# Side-chain changes in a minibinder against a bacterial rhodanese domain-containing protein

The target is a rhodanese domain-containing protein from bacteria.

Target sequence: MGKKVQEMLDNANQRVPKVEVNQAMEWMNDGNTVFVDVRSKDAVRDSGLVRGAVHAERGMIEFFADQEHALGKPELKPAKRVVLYCAAGGQAALAGATLLDMGYENVHNLGSFQGWKDAGGEVENP

Starting binder sequence: SDYNPYAVYDKESPDFAELMRIIAAKGPDAREKMDALIDKMRAERTPENAEDTDALIGLVRYAKRKLFG

Folding the sequences together gives this model.
Amino acid sequence: MGKKVQEMLDNANQRVPKVEVNQAMEWMNDGNTVFVDVRSKDAVRDSGLVRGAVHAERGMIEFFADQEHALGKPELKPAKRVVLYCAAGGQAALAGATLLDMGYENVHNLGSFQGWKDAGGEVENP
Amino acid sequence: SDYNPYAVYDKESPDFAELMRIIAAKGPDAREKMDALIDKMRAERTPENAEDTDALIGLVRYAKRKLFG
């Protein structure tokens, strides 16, 4: 019998620590932190995204995060602090676990984009 | 500049799939096929698809530079 999604989420939440928005705001300006939006293209275009965030939607993140792959994004380096978010938080947790499997060392789950906005976090259009 | 760190891509597009196939095949004609893909996308560009098309052309150019310099 295969895993259920809640088991996968429980595991990801144990492996990928959550970060509060106020802490993430401090990290935003430290020169070593990359925010990653794993939402769909349409969600990002409709709402904007966190200022300076890399868009790496959940379905493509393995390709964008692998620096040896032709599509690997230069902003996504294993030694960087990576802060992921999505619409509700579950996809960010699962994507964060994937990054840990790929050798990323410092991965955090911000939760929802709405939580960032509600706390007054900076947003930009793509 | 070909690379745009803020670009969003339509991963469902047939041209995106073709780029992925070219990369996976690692054939001796990969550069030539990527050039042809760019030409095809330019020929099919409309005002309605311009944003998605331009973003994907940029991605193909980025992949070309990364693989071939």

All structures and binding changes described here are a computational model's predictions, not experimental observations.

Step 1. L59Q puts a polar amide in binder helix 3, where L59 rests against target L71. No effect on affinity is expected, and the starting design remains the baseline. The model cannot place this variant reliably, so it is unclear how glutamine is accommodated.

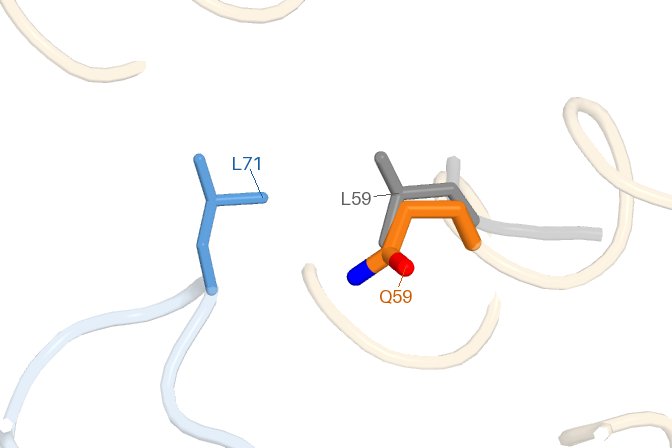
L59Q beside target L71, with the old side chain in gray, the new one in orange and the target in blue. Dashes in these pictures mark polar contacts in a single prediction; the discussion ignores those that don't recur across predictions.

Step 2. K11Y replaces a lysine in the binder's N-terminal loop that lies against target E57 and M60. Predicted affinity relative to the baseline stays about level, and K11 is kept. The variant's binding geometry is uncertain, but the result suggests that a positive charge is not essential here.

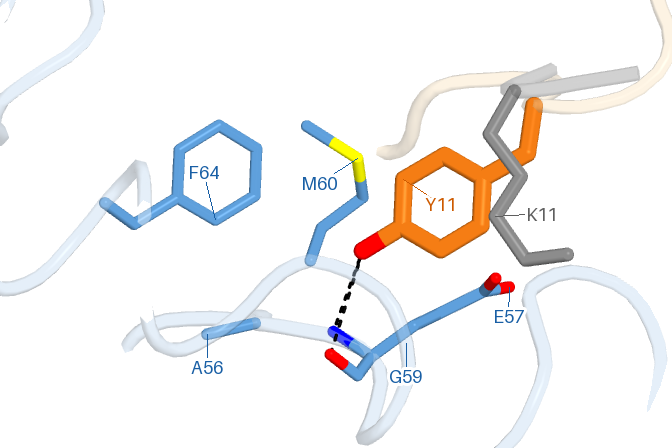
K11Y with target A56, E57, G59, M60 and F64.

Step 3. D10S removes a negative charge from the same loop, where D10 only grazes target K41. The short version: binding is predicted to be worse, so D10 stays. No dependable structure emerges, and so faint an original contact does little to explain the loss.

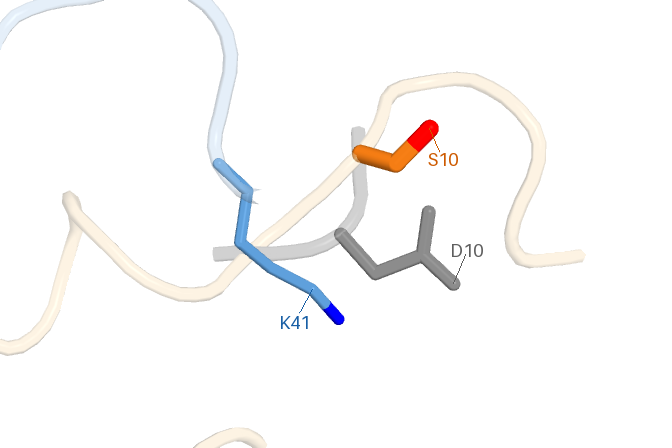
D10S near target K41.

Step 4. K66Y changes a helix 3 lysine that touches target A70 and hydrogen-bonds to the backbone of target Q67, H69 and G72. The predicted effect on affinity is detrimental, and the mutation is dropped. The variant's placement is unresolved, but a tyrosine probably cannot stand in for a flexible, charged donor among the backbone carbonyls of this target loop.

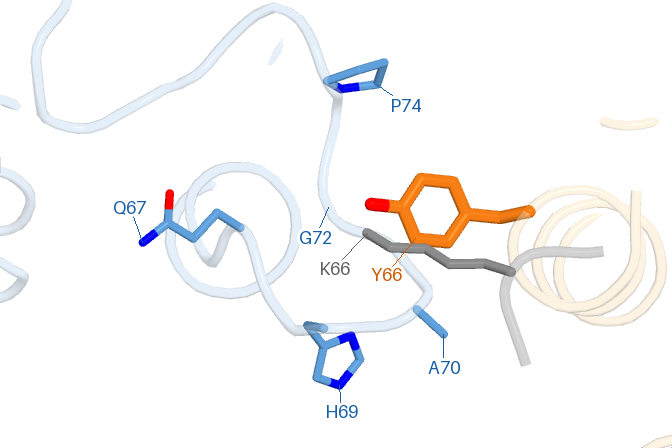
K66Y with target Q67, H69, A70, G72 and P74.

Step 5. Y6N trades a ring in the binder's loop, lying against target G52, for a small amide. Predicted affinity rises, and this variant becomes the baseline. N6 makes only light contact with target E124 and P126. With so little new contact, the gain may come from removing an ill-fitting ring.

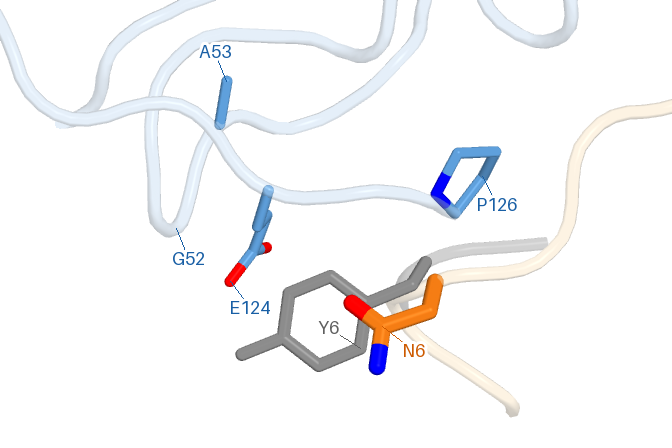
Y6N among target G52, A53, E124 and P126.

Step 6. Y62H alters a helix 3 tyrosine that hydrogen-bonds to the backbone of target G72. In short, worse binding is expected, and the baseline stands. H62 keeps that bond and adds contact with target L71. Elsewhere, binder P5 gains backbone hydrogen bonds to target H55 and K73 and touches E75, while binder D10 leaves target K41. These mostly added contacts do not explain the decline.

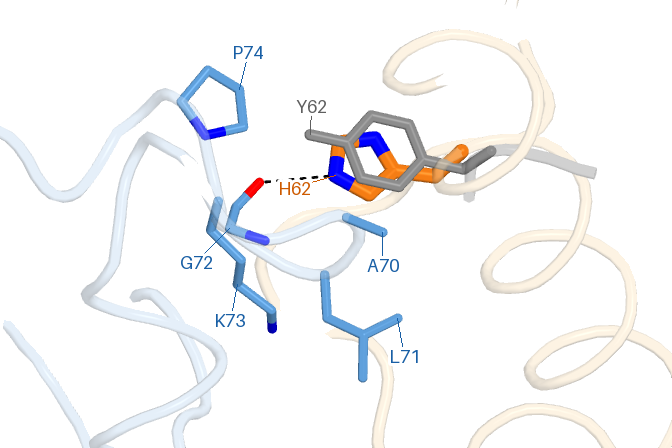
Y62H against the target loop from A70 to P74.

Step 7. Y62H and K66R are made together in helix 3. Both old residues bond to the backbone of target G72, and K66 also bonds to target Q67 and H69 and touches A70. The computed effect on affinity is beneficial, and both mutations enter the baseline. R66 keeps the lysine's bonds and also lies against G72. The changes at binder H62, P5 and D10 recur, while binder K11 loses a salt bridge to target E57 and contact with M60. Since Y62H alone scores worse, K66R makes the difference in this background, perhaps because its broad guanidinium group fits the loop's carbonyls better.

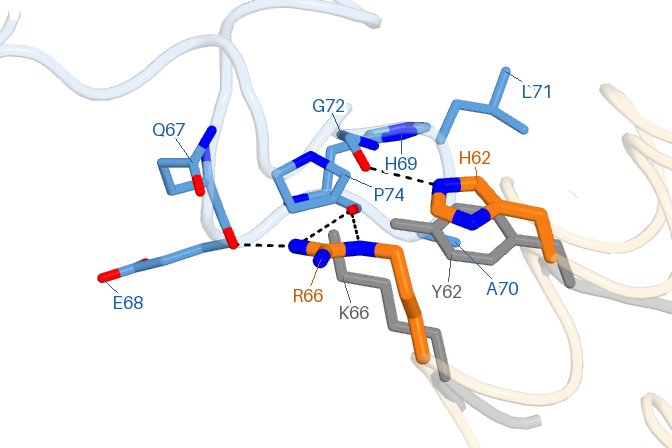
K66R and Y62H with target Q67 through G72 and P74.

Step 8. N6E is paired with R66S. In this baseline, binder N6 touches target L49 and P126 and hydrogen-bonds to E124, while binder R66 bonds to the backbone of target Q67, H69 and G72. Predicted affinity falls sharply, and neither mutation is kept. There is no trustworthy pose to inspect. Glutamate may repel E124 and serine may be too short to reach the loop, but their effects cannot be separated.

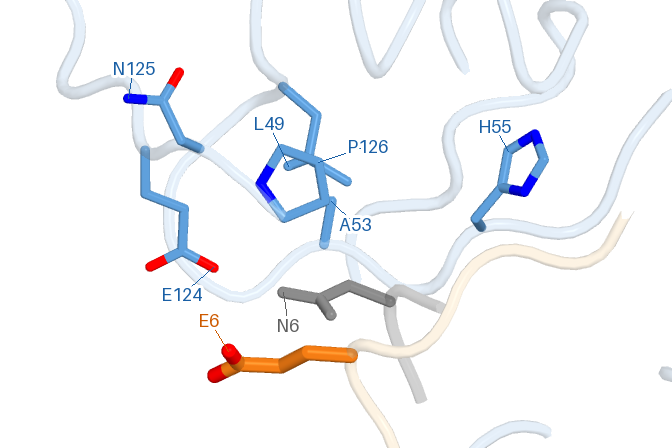
N6E with target L49, A53, H55 and E124 through P126.

Step 9. I23R and E51W change a helix 1 isoleucine that sits against target H69, A70 and L71, and a helix 3 glutamate that forms a salt bridge with target R45. The short version: much worse predicted binding, and the pair is discarded. The model does not settle on a binding geometry. A charge in a largely nonpolar contact, the loss of the salt bridge, or both could be responsible.

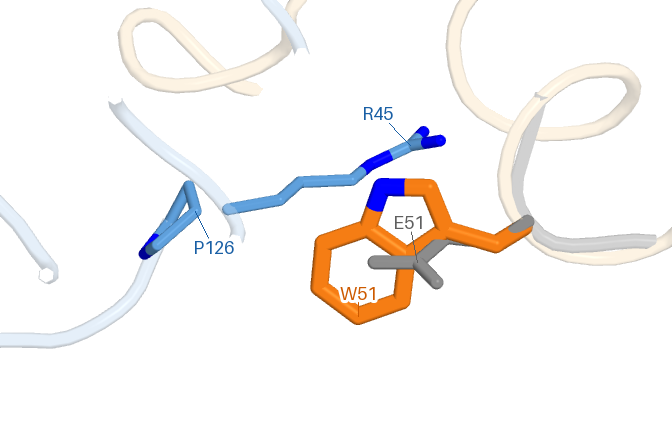
E51W near target R45 and P126, with the variant laid onto the earlier design's pose.

Step 10. N6H puts an imidazole in place of the loop asparagine that touches target L49 and P126 and bonds to E124. The modelled effect on affinity is strongly detrimental, so N6 stays. H6 still bonds to E124 and adds a bond to the backbone of target A53, but it leaves L49 and P126 for G52, where the original tyrosine lay. This suggests that rings fit the site less well than a compact amide.

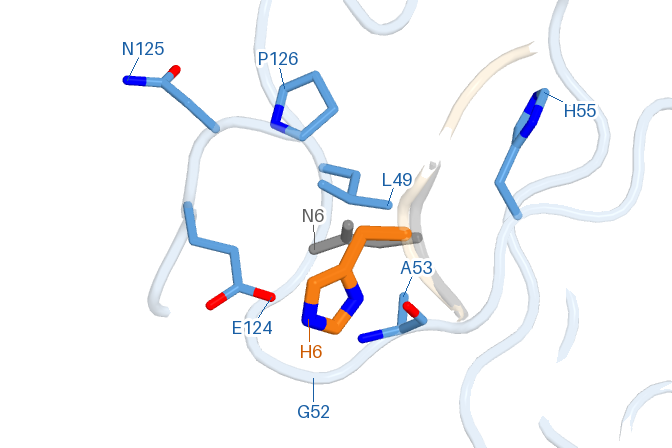
N6H with target L49, G52, A53, H55 and E124 through P126.

Step 11. K11V shortens the loop lysine, which now touches target E57. Predicted affinity falls, and the baseline is unchanged. V11 contacts target M60 instead. Binder D10 and H62 pick up target K41 and P74, respectively, but binder P5 loses its links to target H55, K73 and E75. Since tyrosine is tolerated in step 2, the cause may be valine's branched shape disturbing the loop rather than the missing charge.

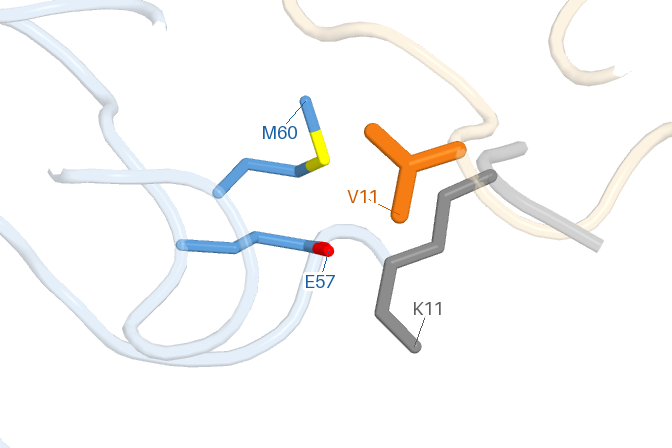
K11V with target E57 and M60.

Step 12. R61K exchanges one positive residue for another at a helix 3 position with no lasting target contact. In brief, binding is expected to be worse, and R61 is retained. Lysine does not engage the target either, so the contacts offer no explanation.

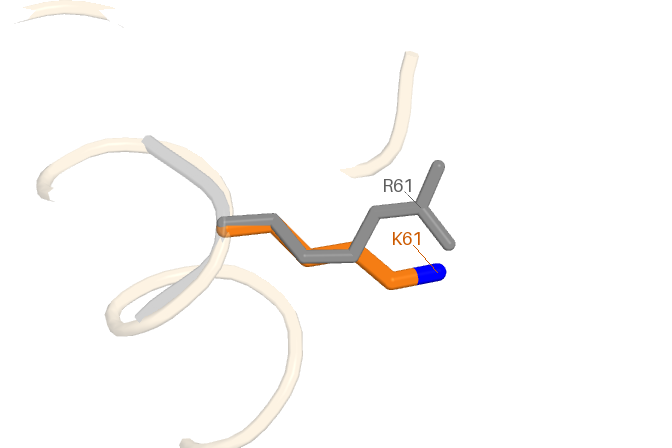
R61K, with no target residue close enough to be drawn.

Step 13. E51Y replaces the helix 3 glutamate that lies against target R45 and pairs with its charge. The predicted effect on affinity is severely detrimental, and E51 stays. Y51 touches target R45 and P126 but cannot form a salt bridge. Binder N6 also loses target L49, while binder D10 regains K41. The likely lesson is that R45 needs an opposite charge more than added surface.

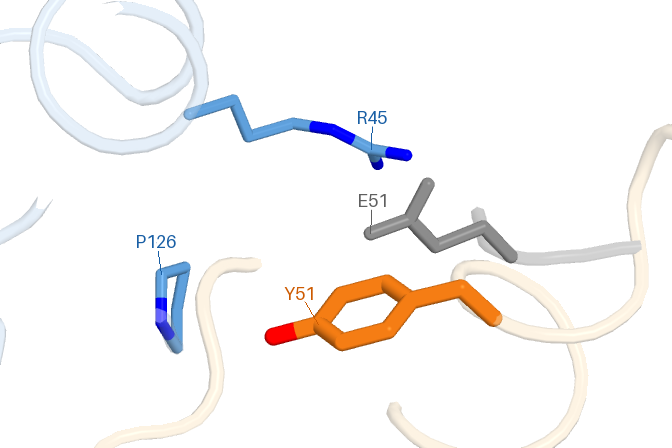
E51Y beside target R45 and P126.

Step 14. L19F enlarges a helix 1 residue that just brushes target L71, while R66N shortens the arginine bonded to the backbone of target Q67, H69 and G72. Computed affinity drops steeply, and both mutations are set aside. F19 settles against L71, and binder H62 loses its contact there. N66 bonds to the backbone of target A70 and G72 but no longer to Q67 or H69. Its shorter reach is a plausible cause, though F19 may contribute.

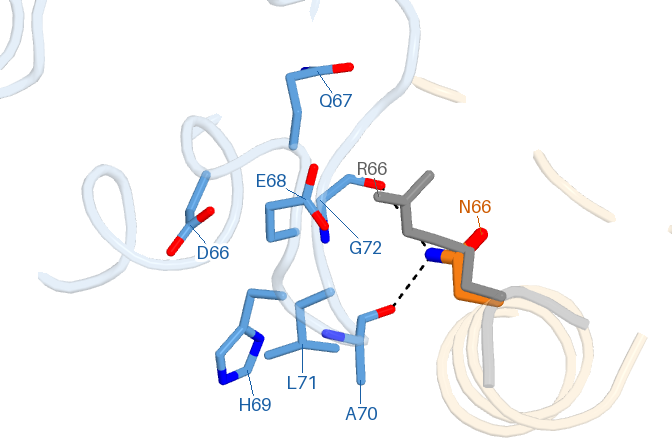
R66N with the target loop from D66 to G72.

Step 15. A24E adds a negative charge to helix 1 at a position without any persistent target contact. The short version: likely no change in predicted binding, so the baseline keeps A24. E24 also stays clear of the target, which fits the neutral result.

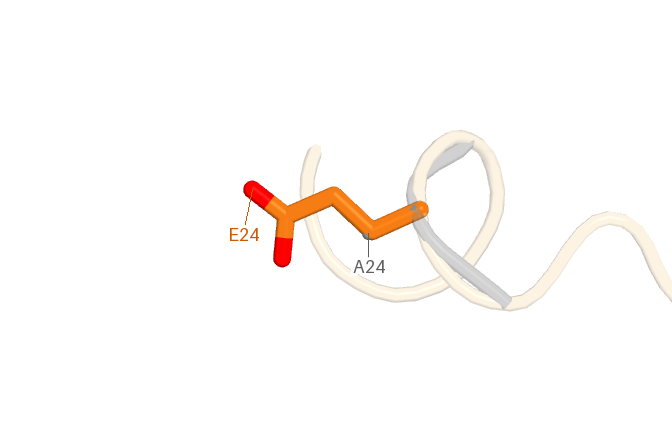
A24E, with no target residue within drawing range.

Step 16. H62R replaces the helix 3 histidine that touches target L71 and bonds to the backbone of G72. The expected effect on affinity is highly detrimental, and H62 remains. R62 keeps the bond but shifts from L71 to target P74. Binder Y3 loses target K73 and binder P5 loses its bonds to H55 and K73, although binder D10 and K11 regain target K41 and M60. A long, charged side chain here may unsettle the binder's N-terminal loop.

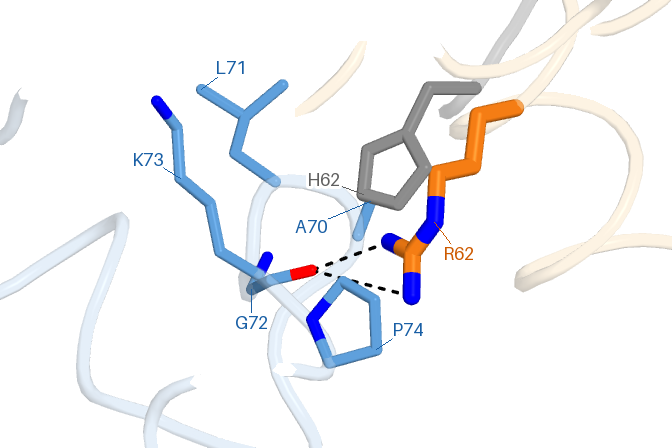
H62R alongside target A70 through P74.

Step 17. N4S shrinks a residue in the binder's N-terminal loop that has no consistent contact with the target. Predicted affinity rises substantially, and the variant becomes the baseline. S4 only skims target K73, and binder E51 loses its close packing with target R45 while keeping the salt bridge. These contacts do not account for so large a gain, although serine might favor the loop's bound shape.

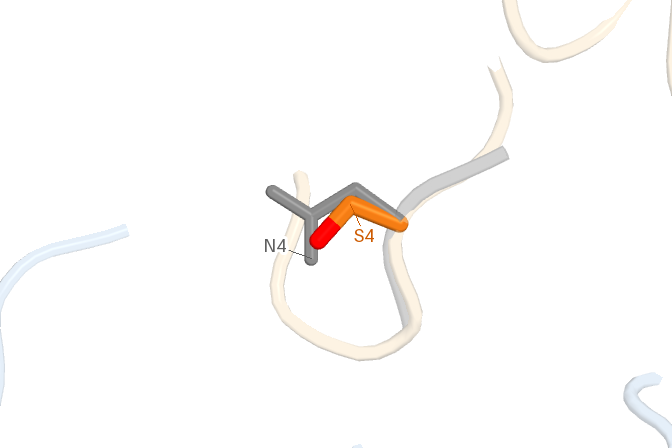
N4S, with no target residue near enough to be shown.

Step 18. A63V enlarges a helix 3 alanine that sits against target A70. Put briefly, weaker binding is predicted, and A63 is kept. V63 still touches A70, and binder R66 trades its packing there for a backbone hydrogen bond. Binder A7 loses its backbone bond to target H55, while binder P5 and D10 gain target V54 and K41. The extra bulk may nudge the binder out of a close fit.

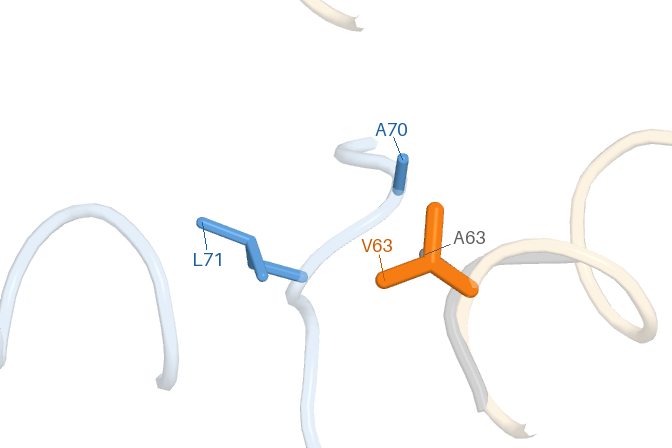
A63V next to target A70 and L71.

Step 19. F16Y adds a hydroxyl to the helix 1 ring resting on target M60, and L59K puts a charge where helix 3 meets target L71. The predicted effect on affinity is very detrimental, and neither mutation is adopted. The variant cannot be positioned with confidence. Burying polar groups against nonpolar side chains is probably costly, but the loss cannot be assigned to either mutation alone.

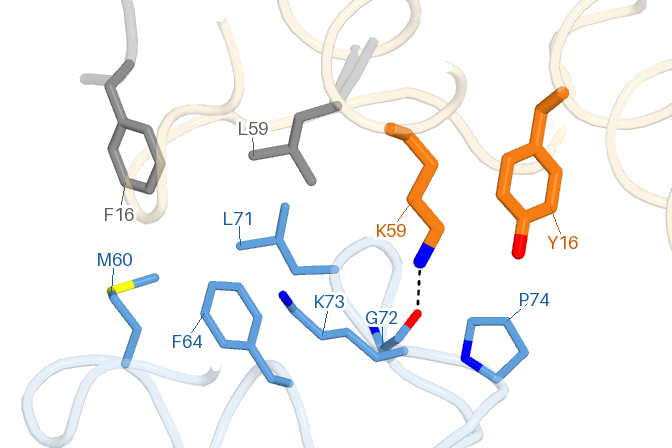
L59K and F16Y with target M60, F64 and L71 through P74.

The best design is the baseline from step 17, carrying N4S, Y6N, Y62H and K66R. It is predicted to bind far better than the starting design, and its interface is modelled with confidence.

Final binder sequence: SDYSPNAVYDKESPDFAELMRIIAAKGPDAREKMDALIDKMRAERTPENAEDTDALIGLVRHAKRRLFG

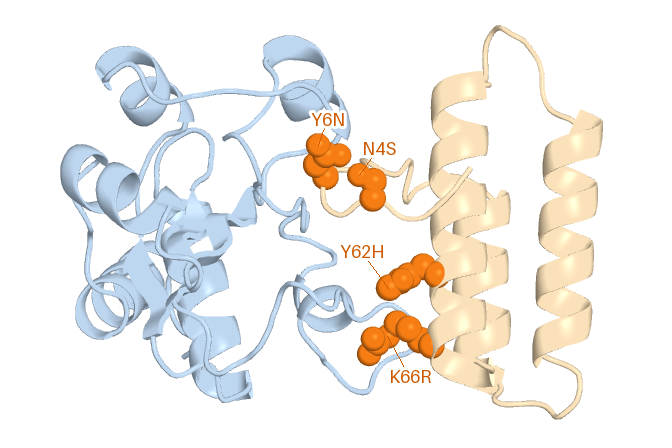
The whole final complex, with the target in pale blue, the binder in pale orange and the side chains that differ from the start as orange spheres.

The predictions favor a binder that offers hydrogen bonds to the backbone of the target loop from Q67 to G72. Binder position 66 does this best with a long, positive side chain: arginine beats lysine alongside H62, while tyrosine fares worse, as do the double mutants containing serine or asparagine. At binder position 62, they favor a ring that can bond to target G72 over arginine, with histidine coming out ahead only in combination with R66. Neighboring position 63 does better as alanine than as valine.

Target M60, F63, F64, A70 and L71 form a nonpolar surface, covered in the model by binder Y9, F16, M20, I23, L59 and L67. Glutamine is tolerated at position 59, but both double mutants that bring a charge into this group fare badly. Target K41 and R45 are met by the acids E51 and D52, and an aromatic ring is a poor substitute at position 51.

In the binder's N-terminal loop, the predictions favor small polar residues, serine at position 4 and asparagine at 6. In the final model, Y3 bonds to target E75, V8 lies against target K41, V44, R45 and H55, and the backbones of P5 and A7 bond to H55. The changes to avoid in this loop are rings at position 6, serine at 10 and valine at 11. Binder R61 is also best kept, since a residue with little or no target contact can still shift predicted binding.